# Fitting a nanobody to a MoaF-like domain

A tyrosine on a surface loop of the target is ringed by nanobody residues in the starting model. The target is a MoaF-like domain-containing protein from Pseudomonadota, possibly just one domain of it. All structures and binding outcomes here are computed, and none is measured.

Target sequence: MENQSPDTKPLFAGRSFRVDYEGLSAHNCYAEDGATIRYEIVSGPYAGASGEARCLWQQVGDGVYAISWQEADGATVVHLDDFVRGRSRAFFTAADLSFYRMVGALTALPE

Starting nanobody: EVQLVESGGRLVRTGGSLRLSCAASGYTISTSPMGWFRQAPGKEREVVAAIGKRDGSTWYADSVKGRFTISRDNAKNTVYLQMNSLKPEDTAVYYCARLKGGYGPYPSAGRADYWGQGTQVTVSS

This is the structural model for those sequences.
């Protein structure tokens, strides 16, 4: 997987977003360089949990980014975020290889 | 030292009801998500229900939806599983667990960092 040029800053860098999927909502907060996500789970079985991960991203369309990371337990998260239309499509593979596809709203948060 | 102690498991007839309790000590249960899991003989441990740190946030396996209810009483530092309309397929050792949580739509045993010793539930026909 290739990263984009170091001179390119993704539009989500330094910003925070709410994602709302069926059964899972989260606040995703990205570092200024876009290479770290910090998140808080707002709803779902893990509501109230938080985490941090190094993430990789690639722009795949106008305002559309693939963003991925691995959880400490080995689970993988890949989502396609359309920051223009406010939609997120996520692909989650659990450590036990269960596979989930989720679609939902992507909304910018203040500050 | 964190301890989780399940109780309330027993033999019940098909169609019966049972309430399991999971008393926690060594930490405050309101600080983490919690789950109930079960393991039947010869099978993998599977998630049954989970409850988030914030009240009202719950998840249930399809096989128990509408029949089981997870709840917590923070004042008693205890998590409950109310099991109604019991079936022979519900026969298992039931475990409660503290979940570390993480990103994802589904609770799993891989997210548990502390387990109870289990309580046996047997549902007879």
């Amino acid at each position: 997987m290739e990263n984009q040029s170091p001179d390119t800053k993704p539009l989500f860098a330094g910003r925070s977003f709410r994602v709302d999927y069926e059964g899972l909502s989260a606040h995703n907060c990205y570092a200024e360089d876009g290479a770290t996500i910090r998140y808080e789970i707002v709803s779902g079985p893990y509501a109230g949990a938080s985490g941090e991960a190094r993430c990789l991203w690639q722009q795949v369309g106008d305002g559309v980014y693939a963003i991925s990371w691995q959880e400490a337990d080995g689970a993988t998260v890949v989502h396609l975020d359309d920051f223009v239309r406010g939609r997120s499509r996520a692909f989650f593979t659990a450590a036990d290889l269960s596979f989930y596809r989720m679609v939902g709203a992507l909304t910018a948060l203040p500050e | 030292e964190v301890q989780l102690v399940e109780s309330g498991g027993r033999l019940v007839r098909t169609g019966g009801s049972l309430r399991l309790s999971c008393a926690a000590s060594g930490y405050t249960i309101s600080t983490s998500p919690m789950g109930w899991f079960r393991q039947a003989p010869g099978k993998e441990r599977e998630v049954v229900a989970a409850i988030g740190k914030r009240d009202g946030s719950t998840w249930y396996a399809d096989s128990v939806k509408g029949r089981f209810t997870i709840s917590r009483d923070n004042a008693k530092n205890t998590v409950y599983l109310q099991m109604n309309s019991l079936k022979p397929e519900d026969t298992a050792v039931y475990y409660c667990a503290r979940l570390k949580g993480g990103y994802g739509p589904y609770p799993s045993a891989g997210r548990a960092d502390y387990w109870g010793q289990g309580t046996q539930v047997t549902v007879s026909s």

Numbering runs sequentially along each chain, not by an antibody scheme. The loop tyrosine is target Tyr46. Nearby, binder Tyr103 reaches from CDR3, the third binding loop, into a pocket formed by the target's strands. Each candidate makes replacements in the baseline, the best binder so far, and they carry forward only if it is superior.

## Candidate 1

What follows from changing proline 33 to valine in CDR1?

Prediction: Binding is expected to stay about the same. Valine rests against target Tyr46 as proline did. Binder Ser57 loses its hydrogen bond to the backbone of target Gly44, apparently at little cost.

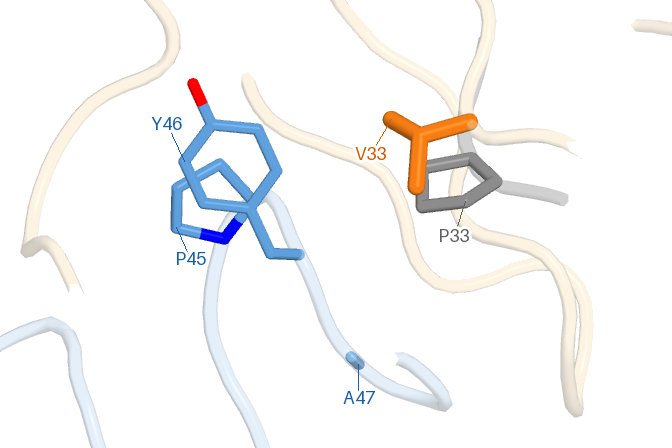
Proline 33 to valine, with the old side chain gray, the new one orange and target Pro45, Tyr46 and Ala47 blue. In every panel, a dashed line is a polar contact in that particular model; a bond that most other predictions lack is treated as absent in the text.

## Candidate 2

How does proline 105 to isoleucine in CDR3 fare?

Prediction: It is a poorer predicted binder. Isoleucine keeps contact with target Tyr100 and Met102 but trades Phe92 for Leu24, and binder Tyr103 loses its backbone hydrogen bond to target Glu71. Proline's rigid ring may help shape the loop.

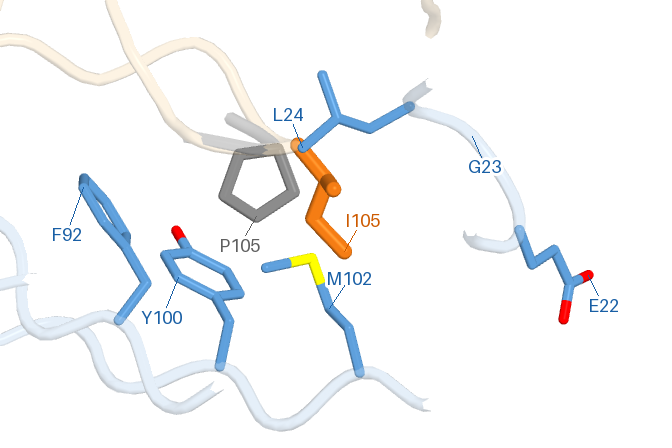
Proline 105 to isoleucine, near target Leu24, Phe92, Tyr100 and Met102.

## Candidate 3

What about serine 57 to histidine in CDR2, with glycine 101 to valine and glycine 104 to methionine in CDR3?

Prediction: Together they are predicted to weaken binding. Where the glycines made only glancing contact, valine meets target Ala49 and methionine meets target Tyr46 and Phe92. However, binder Tyr103 loses its backbone hydrogen bonds, suggesting that added bulk displaces the loop.

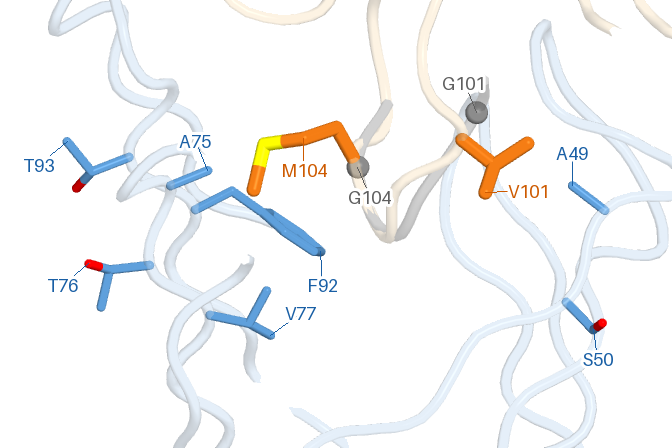
Glycine 104 to methionine and glycine 101 to valine, near target Ala49 and Phe92.

## Candidate 4

What if threonine 31 to asparagine and glycine 110 to glutamate accompany proline 105 to isoleucine?

Prediction: The candidate is inferior by the score. Binder position 31, in CDR1, still makes no lasting contact, and position 110 only grazes target Asp73. Isoleucine again gives up target Phe92 and, given candidate 2, is the likely cause.

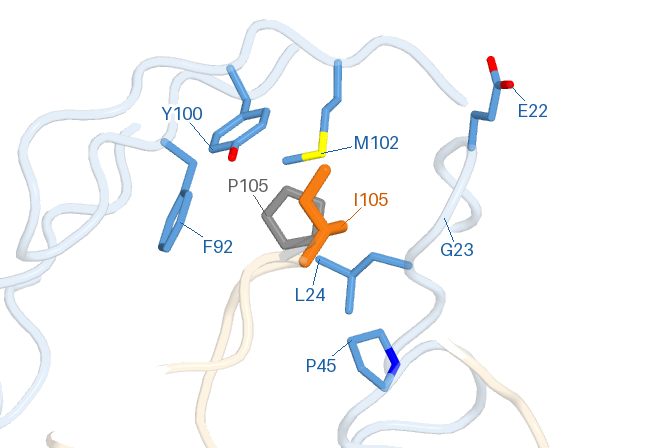
Proline 105 to isoleucine, near target Gly23, Leu24 and Phe92.

## Candidate 5

How does CDR3 take tyrosine 103 to phenylalanine, proline 105 to phenylalanine and proline 107 to valine?

Prediction: The design is predicted to bind far worse, and no reliable complex emerges. It lacks the hydroxyl that bonded to target Asn28, along with both loop-stiffening prolines, but these effects cannot be separated.

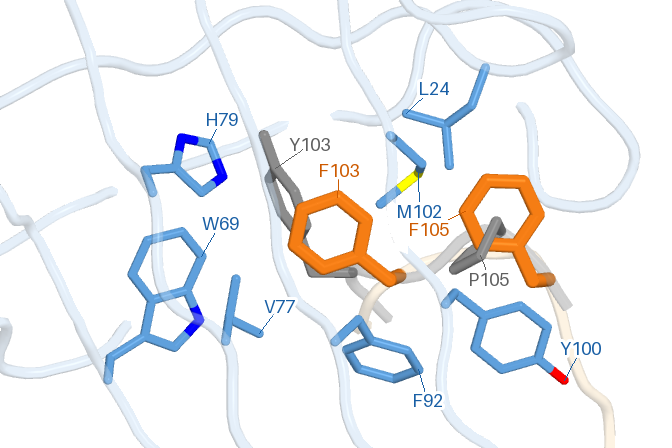
Tyrosine 103 to phenylalanine and proline 105 to phenylalanine, near target Trp69, Phe92 and Tyr100.

## Candidate 6

What comes of glycine 52 to arginine, leucine 99 to glycine and tyrosine 106 to glutamate?

Prediction: This is a far poorer predicted binder, with no dependable placement. The leucine lay against target Tyr46 and the tyrosine against target Tyr100. Stripping that nonpolar cover while adding charges may be costly.

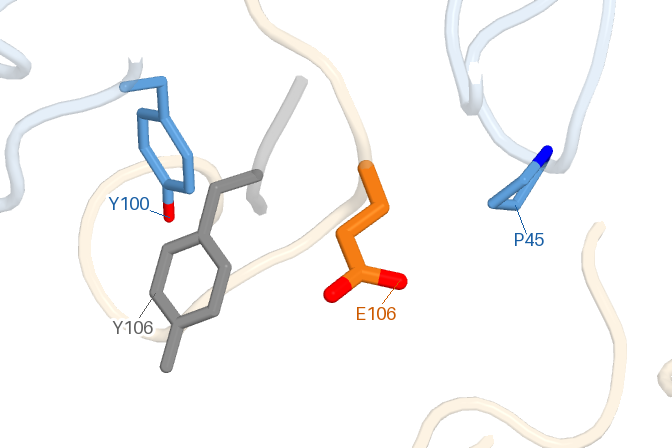
Tyrosine 106 to glutamate, near target Pro45 and Tyr100.

## Candidate 7

What does lysine 53 to proline do in CDR2?

Prediction: The candidate is about level by the score. Lysine hydrogen-bonded to the backbone of target Gly48, whereas proline leans on target Ala47, seemingly an even trade.

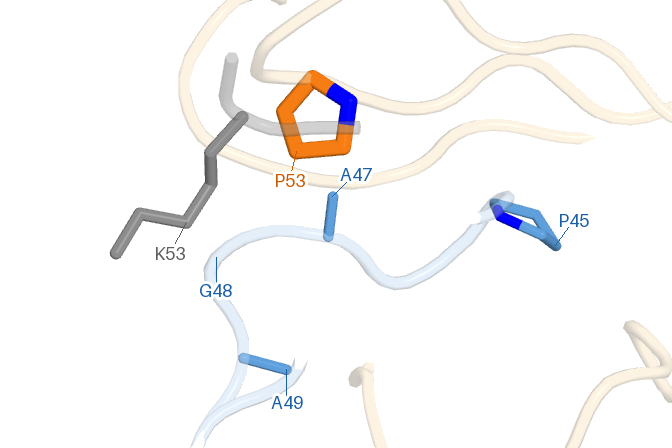
Lysine 53 to proline, near target Ala47 and Gly48.

## Candidate 8

What is the effect of proline 107 to phenylalanine in CDR3?

Prediction: It is predicted to weaken binding, and the pose becomes uncertain. Proline fitted against target Pro45 and Tyr46, where a large aromatic ring may lack room.

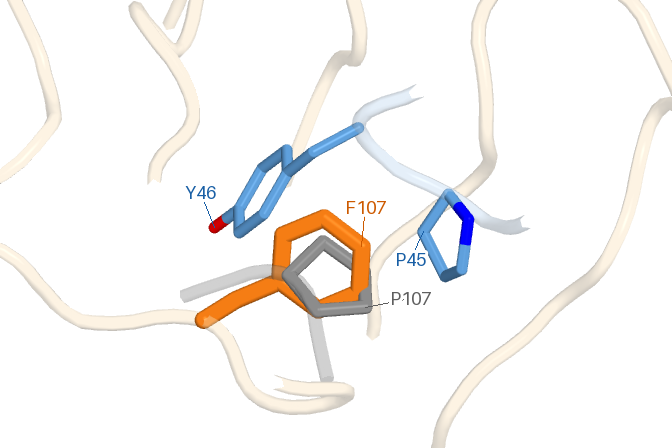
Proline 107 to phenylalanine, beside target Pro45 and Tyr46.

## Candidate 9

How do glycine 102 to tyrosine, proline 105 to serine and serine 108 to isoleucine combine?

Prediction: The result is far inferior by the score, with no trustworthy complex. Possible causes include crowding at the glycine, loss of proline's hydrophobic contacts and disturbance of serine's backbone hydrogen bond to target Tyr46.

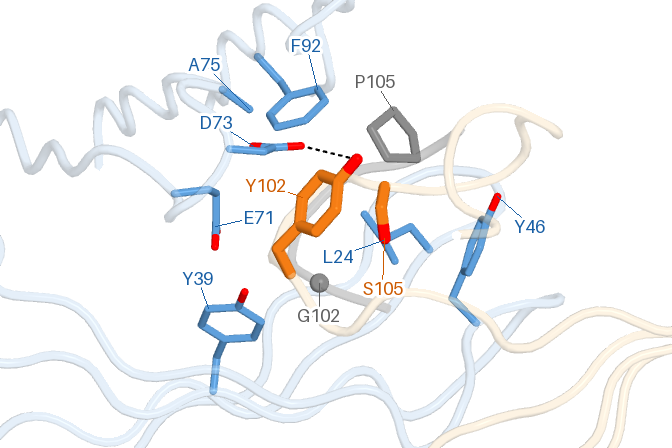
Glycine 102 to tyrosine and proline 105 to serine, near target Tyr39, Glu71 and Phe92.

## Candidate 10

What does glycine 102 to tyrosine do alone?

Prediction: It is predicted to weaken binding greatly, and the binder cannot be placed reliably. Glycine skimmed target Tyr39, Tyr46 and Glu71 at the pocket's edge, probably leaving no space for a ring. This replacement could suffice to explain candidate 9.

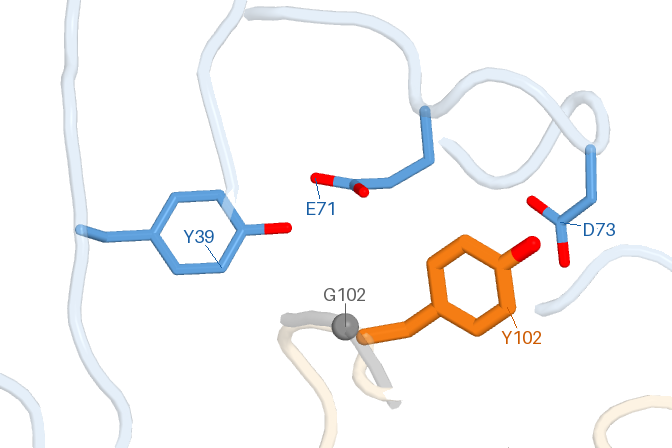
Glycine 102 to tyrosine, near target Tyr39, Glu71 and Asp73.

## Candidate 11

What about glycine 52 to methionine, tyrosine 106 to phenylalanine and serine 108 to leucine?

Prediction: The design is predicted to bind far worse and finds no convincing pose. The original residues all bordered the target's Tyr46 loop. Methionine or leucine may crowd it, though neither is tested alone.

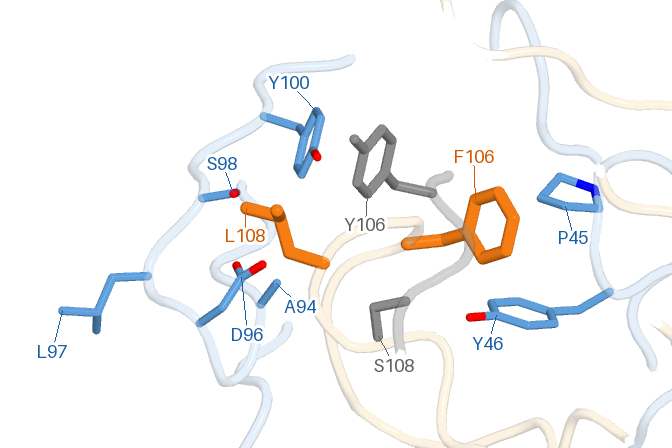
Tyrosine 106 to phenylalanine and serine 108 to leucine, overlaid on the baseline pose near target Tyr46 and Tyr100.

## Candidate 12

What follows from arginine 54 to isoleucine, glycine 101 to serine and serine 108 to tryptophan?

Prediction: This is a much poorer predicted binder, and its placement is unresolved. Isoleucine cannot reproduce arginine's salt bridge from CDR2 to target Glu40, but tryptophan's bulk is also a plausible cause.

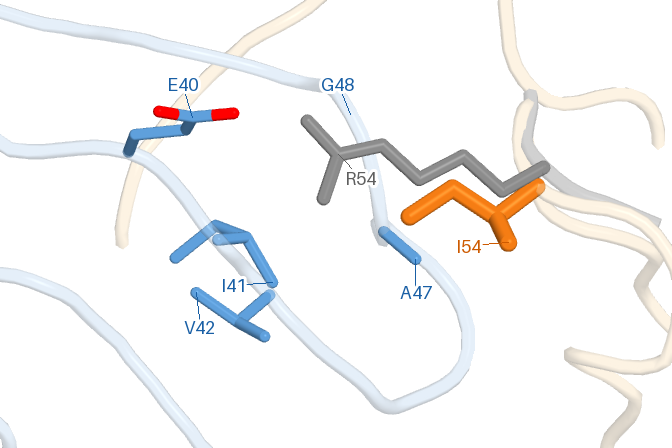
Arginine 54 to isoleucine, overlaid on the baseline pose near target Glu40 and Gly48.

## Candidate 13

How does arginine 111 to glutamine in CDR3 fare?

Prediction: It is inferior by the score. Glutamine hydrogen-bonds to target Tyr46 but, being neutral, forfeits the salt bridge to target Asp73. Binder Tyr103 also loses its backbone hydrogen bonds, so the charge may help seat the whole loop.

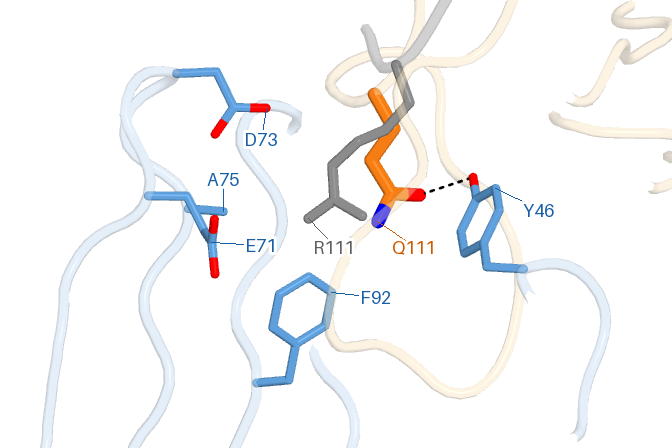
Arginine 111 to glutamine, near target Tyr46, Glu71 and Asp73.

## Candidate 14

What comes of lysine 53 to proline, tyrosine 106 to valine and glycine 110 to serine?

Prediction: The design is predicted to bind better and becomes the baseline. Serine hydrogen-bonds to target Asp73, which glycine only brushed. Valine retains contact with target Tyr100 but loses the backbone hydrogen bond to target Tyr46. Proline, again against target Ala47, was neutral alone, so the gain probably involves the CDR3 replacements, though neither is isolated.

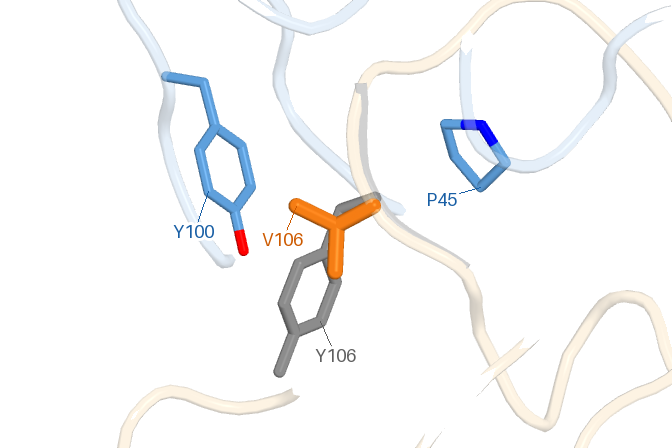
Tyrosine 106 to valine, near target Pro45 and Tyr100.

## Candidate 15

What does proline 33 to alanine do in CDR1?

Prediction: Modelled binding is essentially unchanged, so proline stays. The smaller alanine scarcely reaches target Tyr46, suggesting that proline's contact there contributes little.

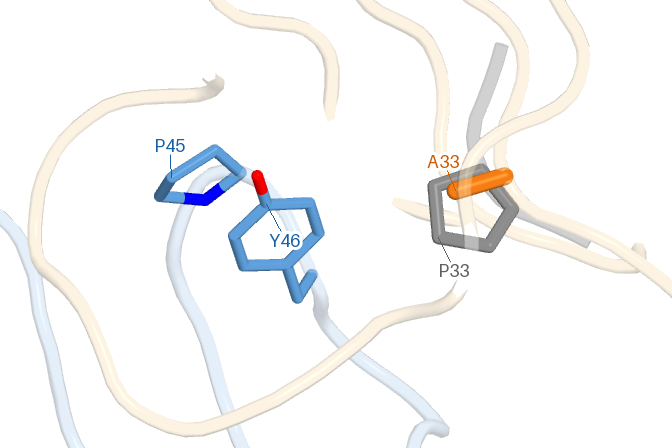
Proline 33 to alanine, beside target Pro45 and Tyr46.

## Candidate 16

How do tyrosine 103 to phenylalanine, glycine 104 to histidine and serine 108 to asparagine combine?

Prediction: They are predicted to weaken binding greatly. Phenylalanine occupies the pocket but lacks the hydrogen bonds to target Asn28 and Glu71. Histidine and asparagine reach target Tyr100, while the hydrogen bonds from binder position 108 to target Tyr46 and binder Ser110 to target Asp73 disappear. The new contacts apparently cannot offset these polar losses.

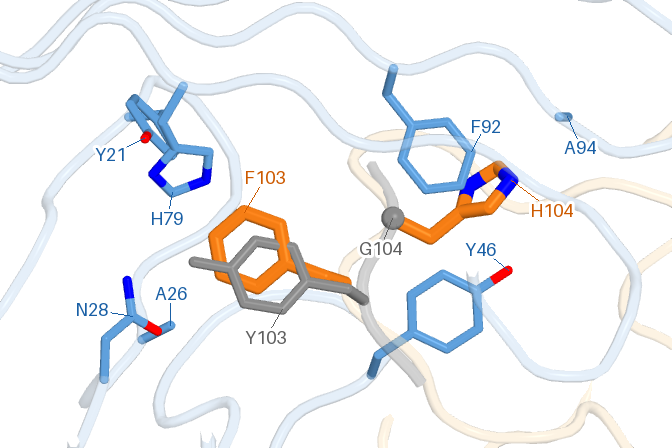
Tyrosine 103 to phenylalanine and glycine 104 to histidine, near target Asn28, Tyr46 and Phe92.

## Candidate 17

What about glycine 102 to asparagine, serine 108 to threonine and serine 110 to isoleucine?

Prediction: The candidate is far inferior by the score. Asparagine hydrogen-bonds to target Asp73, but the serines' bonds vanish, as do the backbone bonds of binder Tyr103. A side chain at binder position 102 may push its neighbour out of alignment.

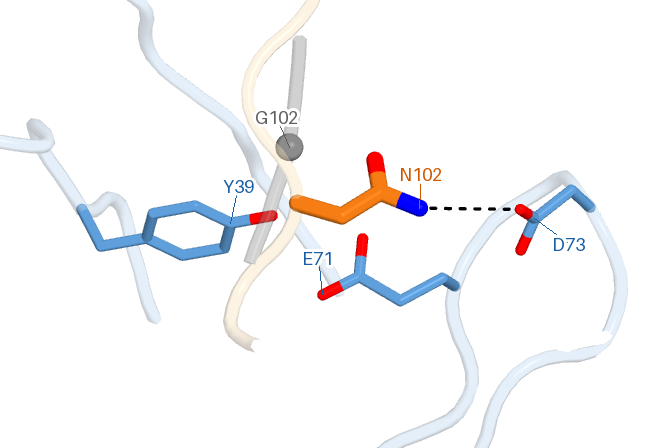
Glycine 102 to asparagine, near target Tyr39, Glu71 and Asp73.

## Candidate 18

What is the effect of glycine 52 to alanine in CDR2?

Prediction: It is predicted to strengthen binding and joins the baseline. Alanine only brushes target Gly44, Pro45 and Ala47, and binder Pro53 loses its contact with target Ala47, so the contacts do not explain the gain. A methyl group might steady the backbone where arginine or methionine would be too large.

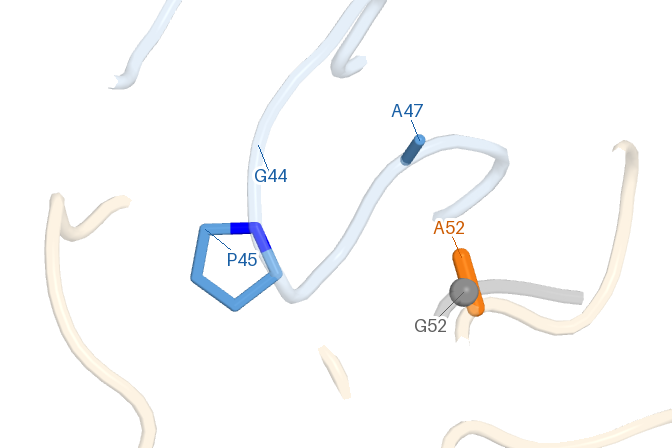
Glycine 52 to alanine, near target Gly44, Pro45 and Ala47.

## The resulting design

Candidate 18 is the best overall and a far better predicted binder than the start. It carries glycine 52 to alanine, lysine 53 to proline, tyrosine 106 to valine and glycine 110 to serine.

Final sequence: EVQLVESGGRLVRTGGSLRLSCAASGYTISTSPMGWFRQAPGKEREVVAAIAPRDGSTWYADSVKGRFTISRDNAKNTVYLQMNSLKPEDTAVYYCARLKGGYGPVPSASRADYWGQGTQVTVSS

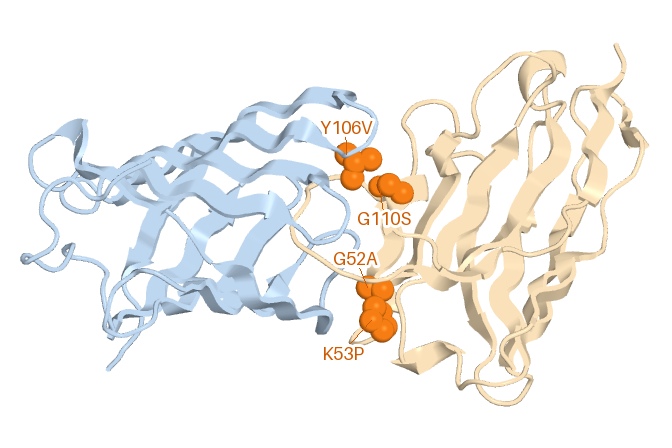
The final complex, with the target pale blue, the binder pale orange and the replaced side chains as orange spheres.

## What this target wants

The predictions favor a CDR3 that seats binder Tyr103 in the strand pocket, with its ring among nonpolar side chains, its hydroxyl at target Asn28 and its backbone bonded to target Tyr39 and Glu71. They favor glycine at binder position 102 and prolines at 105 and 107. Glycines at 101 and 104 also look prudent, though these, like Tyr103, were only replaced in combinations.

Around target Tyr46, the favored binder keeps nonpolar Leu99 and small Ser108. The target's acidic residues suit positive or hydrogen-bonding partners: binder Arg111 for Glu71 and Asp73, binder Ser110 for Asp73, and binder Arg54 for Glu40. Alanine suits binder position 52 and valine is accommodated at 106, while 33 and 53 tolerate the replacements tried.

The predictions argue against adding bulk beside binder Tyr103, enlarging Ser108 (seen only in combinations) or neutralizing Arg111. Extra contact appears to be a poor trade when it costs the pocket's hydrogen bonds.